User: What is the starting design, and how does it sit on its target?

Reply: It is a 113-residue nanobody, and it has no reliable placement on the target, a BadF/BadG/BcrA/BcrD ATPase family protein from Nonomuraea (possibly one domain of it). All structures and effects on binding described here come from computation, not experiment.

Target: MRLVLGVDAGGTSSRAALFTVEGSLVRRGHAGGANPGALGLEAAAANLTTAVLEALDGISLSQVSGVVAGLAGNPALCAALTDRVFRDILPVRRERGRDVLPGISVST

Starting binder: DVQLQASGGGSVQAGGSLRLSCVASQNNFNLEMSGWYRQVPGSQRERVALIKLEYKVYAGSVEGRFTISRDNAKNSIYLQMNNLKPEDSAVYYCRANGDSNYWGQGTQVTVSS

Predicted starting complex, target first:
Amino acid sequence: MRLVLGVDAGGTSSRAALFTVEGSLVRRGHAGGANPGALGLEAAAANLTTAVLEALDGISLSQVSGVVAGLAGNPALCAALTDRVFRDILPVRRERGRDVLPGISVST
Amino acid sequence: DVQLQASGGGSVQAGGSLRLSCVASQNNFNLEMSGWYRQVPGSQRERVALIKLEYKVYAGSVEGRFTISRDNAKNSIYLQMNNLKPEDSAVYYCRANGDSNYWGQGTQVTVSS
Repeated sequence: MRLVLGVDAGGTSSRAALFTVEGSLVRRGHAGGANPGALGLEAAAANLTTAVLEALDGISLSQVSGVVAGLAGNPALCAALTDRVFRDILPVRRERGRDVLPGISVST
Repeated sequence: DVQLQASGGGSVQAGGSLRLSCVASQNNFNLEMSGWYRQVPGSQRERVALIKLEYKVYAGSVEGRFTISRDNAKNSIYLQMNNLKPEDSAVYYCRANGDSNYWGQGTQVTVSS
């Protein structure tokens, strides 16, 4: 089964939802805000990771084929947040001798 | 195949502590996303704690009292349970999420007043 993780994280809350590629909801997670400029990177990453881990409870991580994330805040800080949270949760693939994260799409 | 074995349960008075252990059967098994669950008779199994790397998530009823940890060298996760209450009495189970959904046999925790 192929799954996609959707993330919506703002200044006051983080929400994660796991869907099949056909669009059926599998599981949700939520936590406090994750704007890294407002909270600092450590606190934002802790909150966003909490929401993500709740959405992935009981899921084989190899089934997660992509992440779509909407993050509030400065783009450079959101890129750092994304790397902090998703690099360690999603499997790193090697292509042509480089580490490649699964398809992560982030908008700010 | 990987087998998970939970241990460390027992009887304790309220306010006491217990430490649960869950050991994977292979020496080098990495528990990437793992957790502890509990079940009382007649109810569904409920999530108590999850861990991935340094990140930890707790049920609200145990936050501040329970601590999940992992020792990759021993292929183990642990649940330190402090300030135990009678409502914490249950069979506790561990689970690994990765590419396998193995459940260990449970360990009984009984907390008396």

Numbering runs sequentially along each chain, without an antibody scheme. Each step is compared with the reference, the best design so far.

User: What does p.Leu53Tyr + p.Val57Ser do to the binder?

Reply: The pair is predicted to be deleterious, so the start remains the reference. Both positions lie in CDR2, where one change adds an aromatic ring and the other a small hydroxyl side chain. Neither design docks convincingly, leaving no contacts to explain the decline.

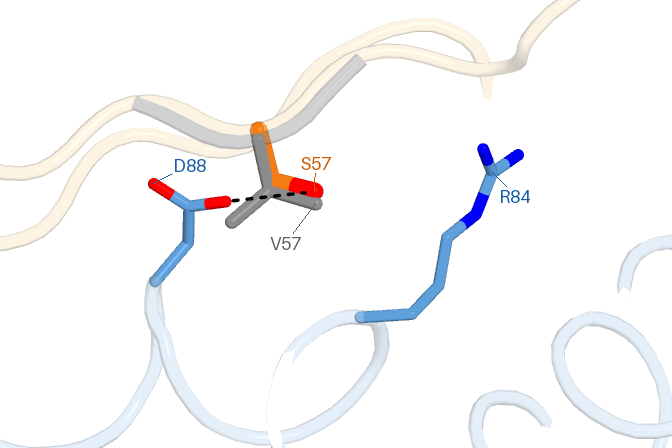
Superposed close-up of p.Val57Ser with target Arg84 and Asp88, the old side chain in gray, the new in orange and target residues in blue. Dashes in these pictures mark polar contacts in a single prediction; the text goes by what most predictions agree on, which may be fewer bonds.

User: What about p.Tyr55Gln + p.Gly98Leu?

Reply: This is also predicted to be deleterious and is dropped. CDR2 trades a ring for an amide, and CDR3 loses a flexible glycine. The placement is uncertain before and after, so the cause is unclear.

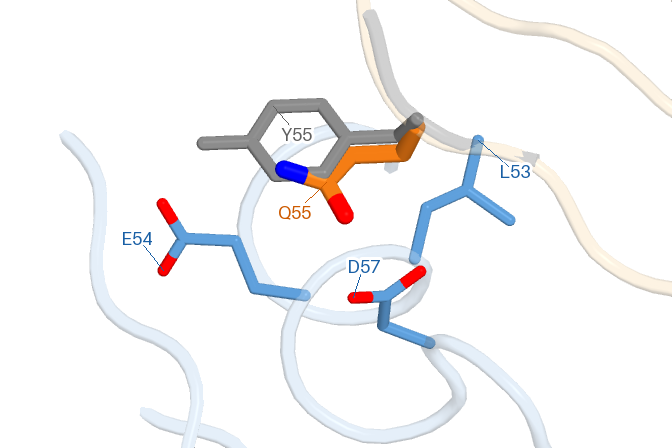
Superposed view of p.Tyr55Gln with target Leu53, Glu54 and Asp57.

User: And p.Ser34Met + p.Leu53Lys?

Reply: These changes are predicted to be beneficial, and both enter the reference. The binder now has a credible pose. Its Lys53 in CDR2 grazes target Asp88 and Ile89, while Met34 in CDR1 makes no consistent contact. A positive charge may suit the neighborhood of an aspartate, and methionine could act through the binder's own packing, but their contributions cannot be separated.

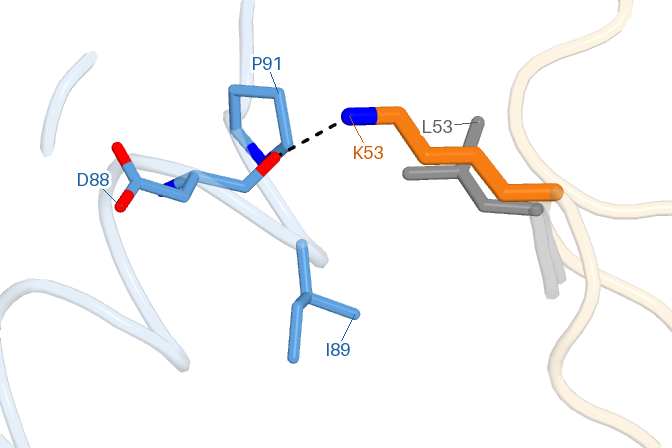
Close-up of p.Leu53Lys with target Asp88, Ile89 and Pro91.

User: How does p.Asn30Arg + p.Leu50Lys fare?

Reply: It is predicted to be strongly deleterious, and the reference stands. Binder Asn30 in CDR1 has no lasting contact, whereas Leu50 in CDR2 rests against target Asp57. Lysine might seem a natural partner for that acid, yet the variant has no dependable pose. The leucine's nonpolar packing may matter more than an opposite charge.

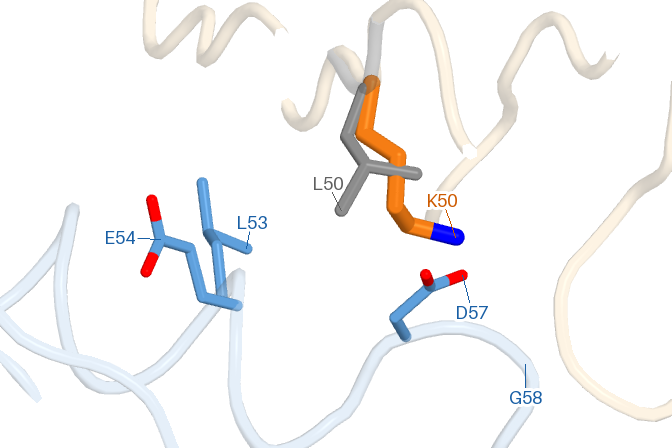
Superposed view of p.Leu50Lys with target Leu53, Glu54, Asp57 and Gly58.

User: What happens with p.Lys52Glu + p.Val57Lys?

Reply: The combination is predicted to be highly deleterious and is set aside. In the reference, binder Lys52 lies against target Leu53, and binder Val57 against Thr50, Leu53 and Glu54 of the same helix. The variant no longer settles there. Reversing one charge and putting another on a partly nonpolar surface could each contribute.

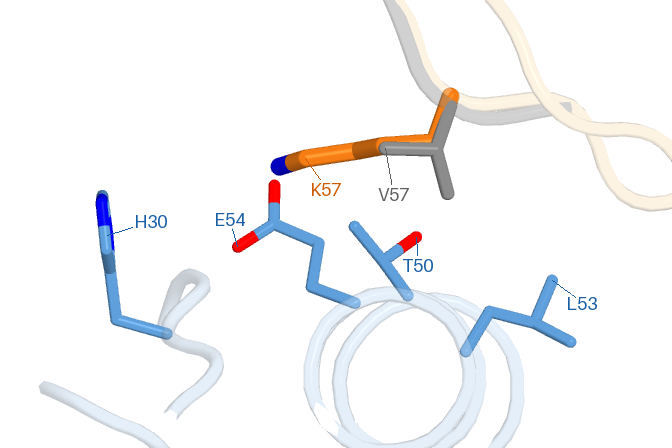
Superposed view of p.Val57Lys with target His30, Thr50, Leu53 and Glu54.

User: What is the effect of p.Arg95Gly + p.Asn97Phe in CDR3?

Reply: It is predicted to be strongly deleterious, so neither change stays. Binder Arg95 only brushes target Gly58, but Asn97 sits against Gly58 and Ile59 and hydrogen-bonds to the Ile59 backbone. The variant's placement is unreliable. Phenylalanine may be too bulky for this target loop, or removing arginine may unsettle CDR3.

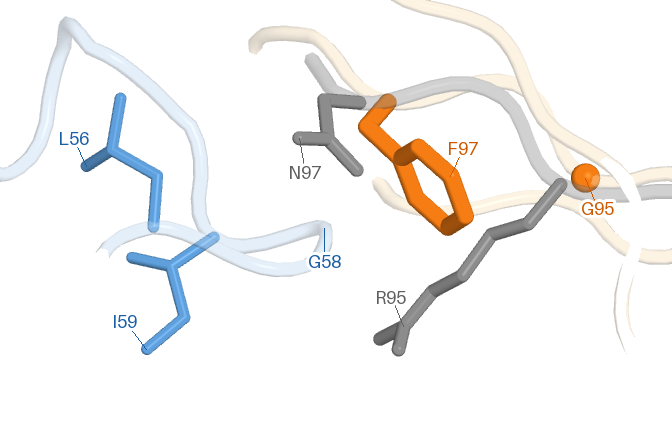
Close-up of p.Asn97Phe + p.Arg95Gly with target Leu56, Gly58 and Ile59.

User: And p.Glu32Phe + p.Tyr55Ile?

Reply: This step is predicted to be deleterious and is not kept. Binder Glu32 in CDR1 has no steady partner, while Tyr55 leans on target Thr49 and Ile89. Isoleucine is hydrophobic but branched and shorter, so it may fit that surface poorly. With no clear pose for the variant, either change could be responsible.

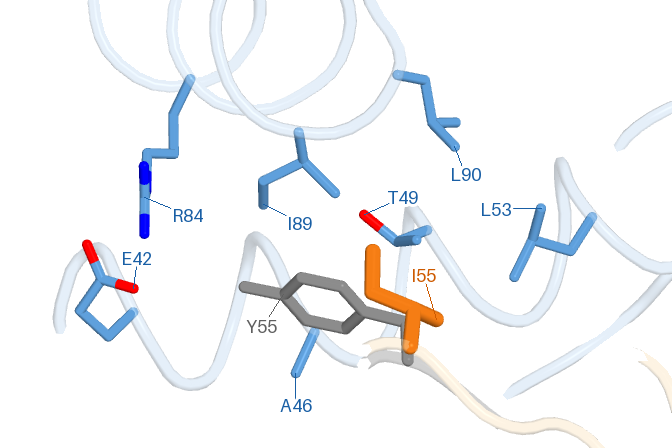
Superposed view of p.Tyr55Ile with target residues including Thr49, Leu53 and Ile89.

User: What follows from p.Lys53Trp + p.Arg95Gln?

Reply: The result is predicted to be severely deleterious, leaving the reference in place. The replaced residues touch the target only lightly, Lys53 at Asp88 and Ile89 and Arg95 at Gly58, yet the binder loses its defined position. Such faint contacts explain little, though removing two positive charges near an acidic surface may count.

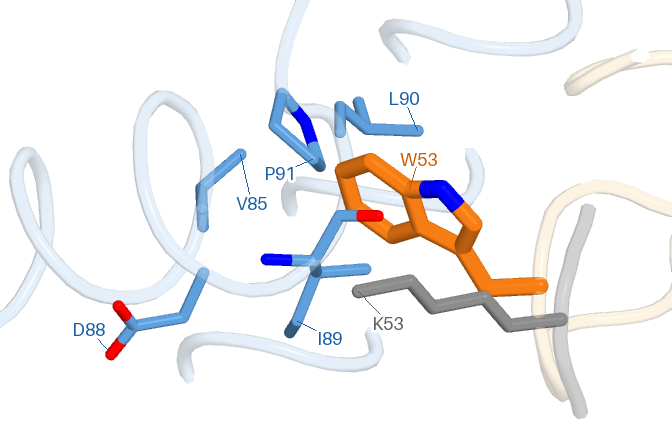
Superposed view of p.Lys53Trp with target residues including Asp88, Ile89 and Pro91.

User: How about p.Tyr55Val + p.Asp99Trp?

Reply: Together they are predicted to be strongly deleterious and are discarded. Valine replaces the ring that meets target Thr49 and Ile89, and tryptophan adds bulk at a CDR3 position with no regular contact. No trustworthy pose results. As with isoleucine, a branched nonpolar residue may be ill-suited to binder position 55.

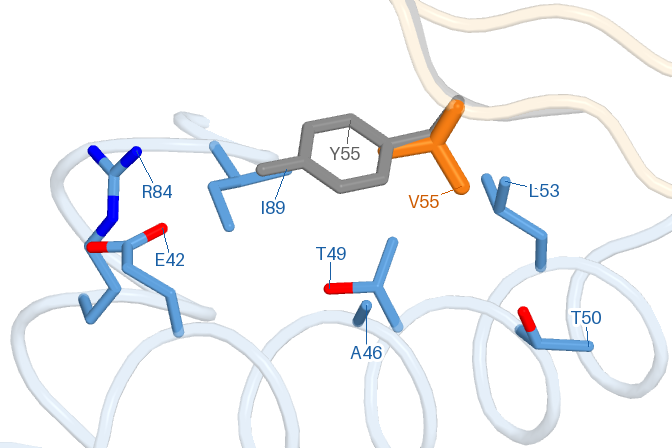
Superposed view of p.Tyr55Val with target residues including Thr49, Thr50 and Ile89.

User: What does p.Tyr55Ser + p.Tyr58Leu do?

Reply: This pair is predicted to be strongly beneficial and becomes part of the reference. In place of tyrosine's packing on target Thr49 and Ile89, binder Ser55 hydrogen-bonds to Asp88 through both its hydroxyl and its backbone. Binder position 58, also in CDR2, has no steady contact either way.

Elsewhere, binder Glu32 gains hydrogen bonds to target Ser60 and the Leu61 backbone, and Lys52 leaves target Leu53 and bonds to the Asp88 backbone. A small polar residue plausibly lets CDR2 close around the aspartate, although Leu58 could help indirectly.

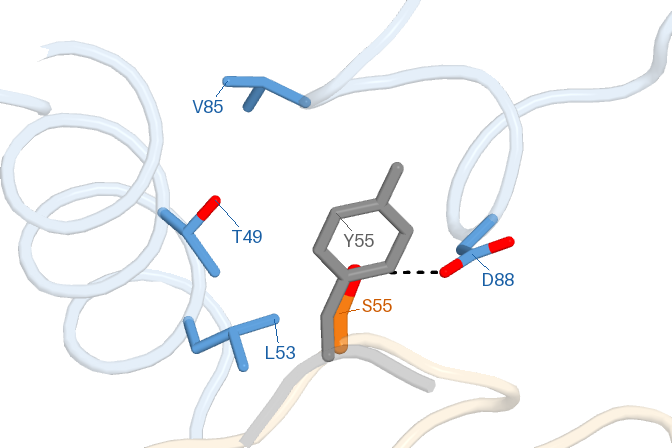
Superposed view of p.Tyr55Ser with target Thr49, Leu53, Val85 and Asp88.

User: What about p.Val57Arg + p.Asn97Arg?

Reply: The two arginines are predicted to be highly deleterious and are not adopted. Binder Val57 covers target Thr49, Thr50 and Leu53, while Asn97 now hydrogen-bonds to the backbone of Leu56, Gly58 and Ile59. Long charged side chains may fit neither spot, and the variant fails to dock reliably.

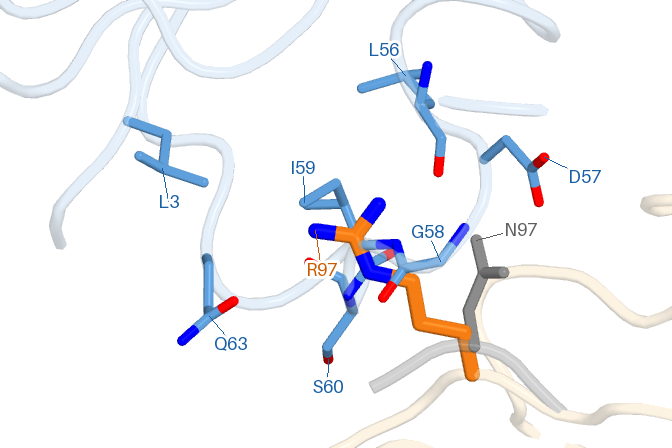
Superposed view of p.Asn97Arg with target residues including Leu56, Gly58 and Ile59.

User: And p.Met33Tyr + p.Lys53His?

Reply: This is predicted to be strongly deleterious, and the reference holds. Binder Met33 in CDR1 nestles against target Leu53 and Leu56, and binder Lys53 lies along Asp88. The variant has no secure placement. A rigid ring may follow the leucines less well than methionine, and histidine gives up most of the positive charge.

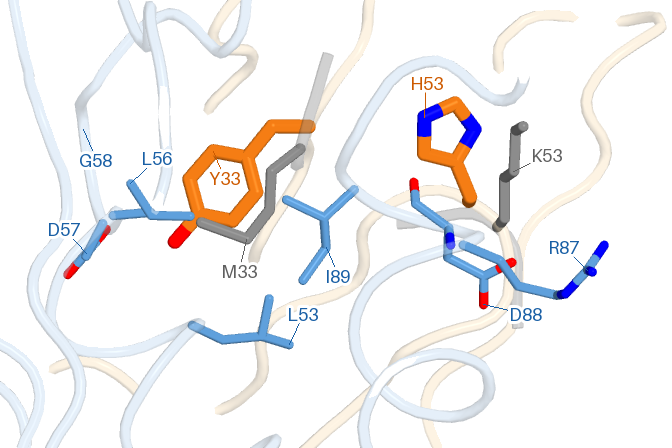
Superposed view of p.Met33Tyr + p.Lys53His with target residues including Leu53, Leu56 and Asp88.

User: How does p.Met33Leu + p.Ser55Gly compare?

Reply: It is predicted to be severely deleterious and is dropped. Leucine keeps a nonpolar side chain for target Leu53 and Leu56 but adds a branch, while glycine removes the hydroxyl that bonds to Asp88. Either could explain why the pose becomes uncertain.

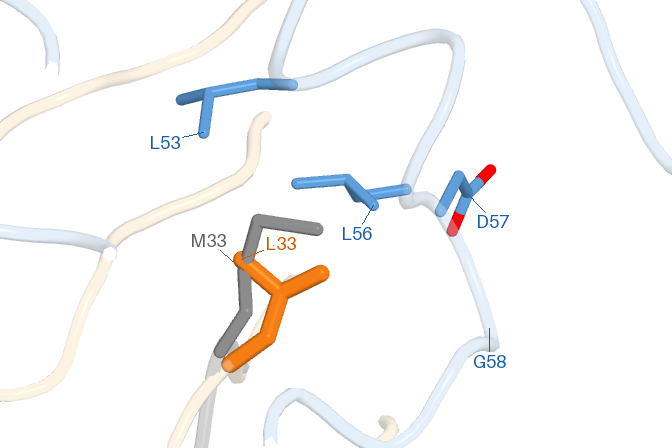
Superposed view of p.Met33Leu with target Leu53, Leu56, Asp57 and Gly58.

User: What comes of p.Met33Pro + p.Asn97Thr?

Reply: These changes are predicted to be strongly deleterious, so neither is retained. Proline constrains CDR1 and lacks methionine's reach toward the two target leucines. Threonine removes the amide that bonds to the target backbone at Leu56, Gly58 and Ile59. The variant has no clear pose, and the loss cannot be assigned to either change.

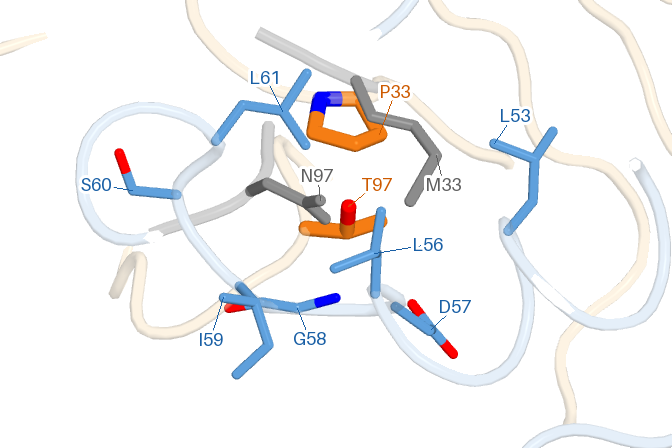
Superposed view of p.Asn97Thr + p.Met33Pro with target Leu53 and Leu56 through Leu61.

User: And p.Leu50Gly + p.Ser55Asn?

Reply: The step is predicted to be highly deleterious, with no update to the reference. Glycine strips away the side chain packed against target Leu53 and Asp57. Asparagine can donate hydrogen bonds, but may be too long to meet Asp88 as serine does. The binder no longer docks convincingly.

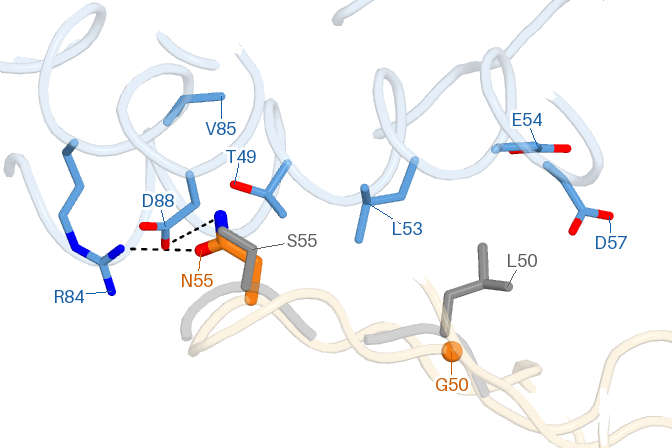
Close-up of p.Ser55Asn + p.Leu50Gly with target residues including Leu53, Asp57 and Asp88.

User: What is the effect of p.Lys52Arg + p.Ser55Ile?

Reply: It is predicted to be strongly deleterious and is not carried forward. Binder Lys52 rests on target Leu61 and bonds to the Asp88 backbone. Arginine keeps the charge with a broader tip, while isoleucine cannot replace serine's side-chain bond to Asp88. Both could disturb that junction, and no dependable pose remains.

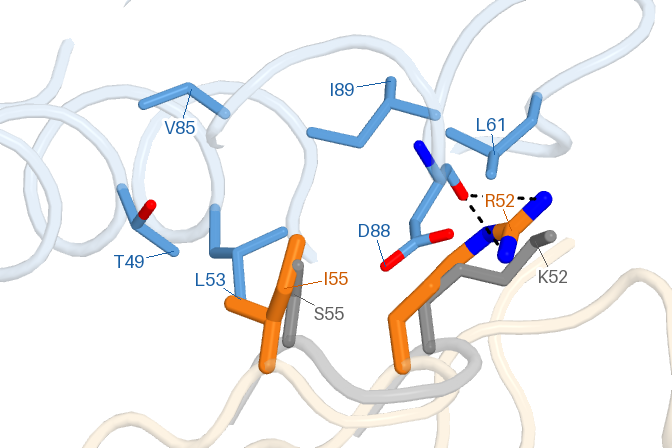
Close-up of p.Ser55Ile + p.Lys52Arg with target residues including Leu61, Val85 and Asp88.

User: How about p.Ser55Val + p.Gly98Ser?

Reply: This pair is predicted to be severely deleterious and is set aside. Valine offers target Asp88 no hydroxyl. Binder Gly98 forms a backbone-to-backbone hydrogen bond with target Gly58, a close approach that an added side chain might hinder. The variant's position is again unresolved.

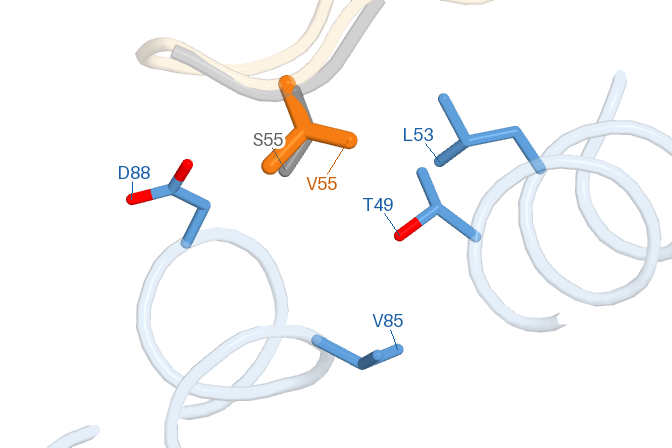
Superposed view of p.Ser55Val with target Thr49, Leu53, Val85 and Asp88.

User: What happens with p.Lys52His + p.Val57Ala?

Reply: The combination is predicted to be beneficial, giving a new reference. Binder His52 keeps lysine's contact with target Leu61 and its bond to the Asp88 backbone, and adds packing on Asp88. Its compact ring may suit this mix of packing and hydrogen bonding. Binder Ala57 still meets target Thr50 and Leu53 but no longer Thr49. Binder Asn101 gains a bond to the target's Gly58 backbone, while Glu32 loses its bond to Ser60. Neither change can take sole credit.

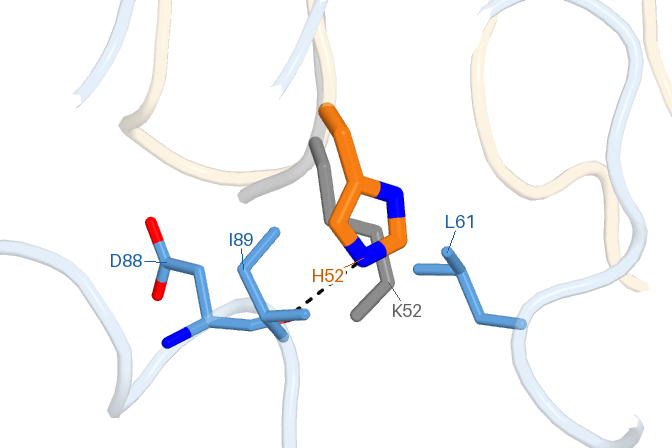
Close-up of p.Lys52His with target Leu61, Asp88 and Ile89.

User: And p.Ala57Tyr + p.Asn97Val?

Reply: This step is predicted to be beneficial, and both changes join the reference. Binder Tyr57 extends alanine's contact with target Thr50 and Leu53 to Glu54, so this position evidently has room for a ring. Val97 gives up asparagine's bond to the target's Ile59 backbone and packs against Gly58 and Ser60. That bond therefore seems dispensable, and the earlier loss with threonine may owe more to the accompanying proline.

Binder Arg47, in the framework, shifts its packing from target Glu54 to Asp57 and gains a salt bridge there, though it also nears the like-charged Arg27. Binder Met33 loses touch with target Leu53. The gain belongs to the pair.

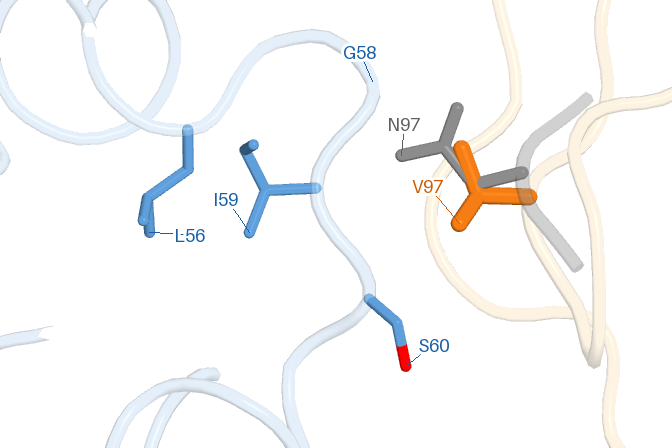
Close-up of p.Asn97Val with target Leu56, Gly58, Ile59 and Ser60.

User: Which design is best overall?

Reply: The current reference, which has a confidently modelled interface and is predicted to bind far better than the start. It carries p.Ser34Met + p.Lys52His + p.Leu53Lys + p.Tyr55Ser + p.Val57Tyr + p.Tyr58Leu + p.Asn97Val.

Final binder: DVQLQASGGGSVQAGGSLRLSCVASQNNFNLEMMGWYRQVPGSQRERVALIHKESKYLAGSVEGRFTISRDNAKNSIYLQMNNLKPEDSAVYYCRAVGDSNYWGQGTQVTVSS

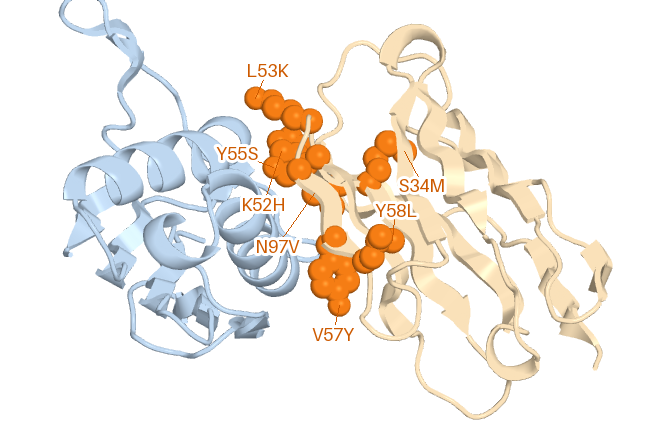
The whole final complex, with the target pale blue, the binder pale orange and side chains that differ from the start as orange spheres.

User: What does this target want from a binder?

Reply: The predictions favor a CDR2 that gathers around target Asp88. Binder Ser55 supplies a small hydrogen-bond donor, the backbone at 54 and 55 adds further bonds, Lys53 lies alongside, and His52 bonds to the aspartate's backbone while touching Leu61.

Along the target helix from Thr50 to Leu56, they favor uncharged packing from binder Tyr57, Leu50 and Met33. The target's acids take polar partners: binder Arg47 pairs with Glu54 and Asp57, while Arg95 and Tyr37 also engage Asp57. The target stretch from Gly58 to Leu61 suits a compact side chain at binder position 97, with Asn101 and Glu32 bonding to its backbone.

The predictions disfavor positive charge at binder position 57, large residues at 97, aromatic rings at 53, branched nonpolar residues at 55, and replacing Met33, Leu50, Arg95 or Gly98. Every change is tested with a partner, so these preferences are inferences from pairs.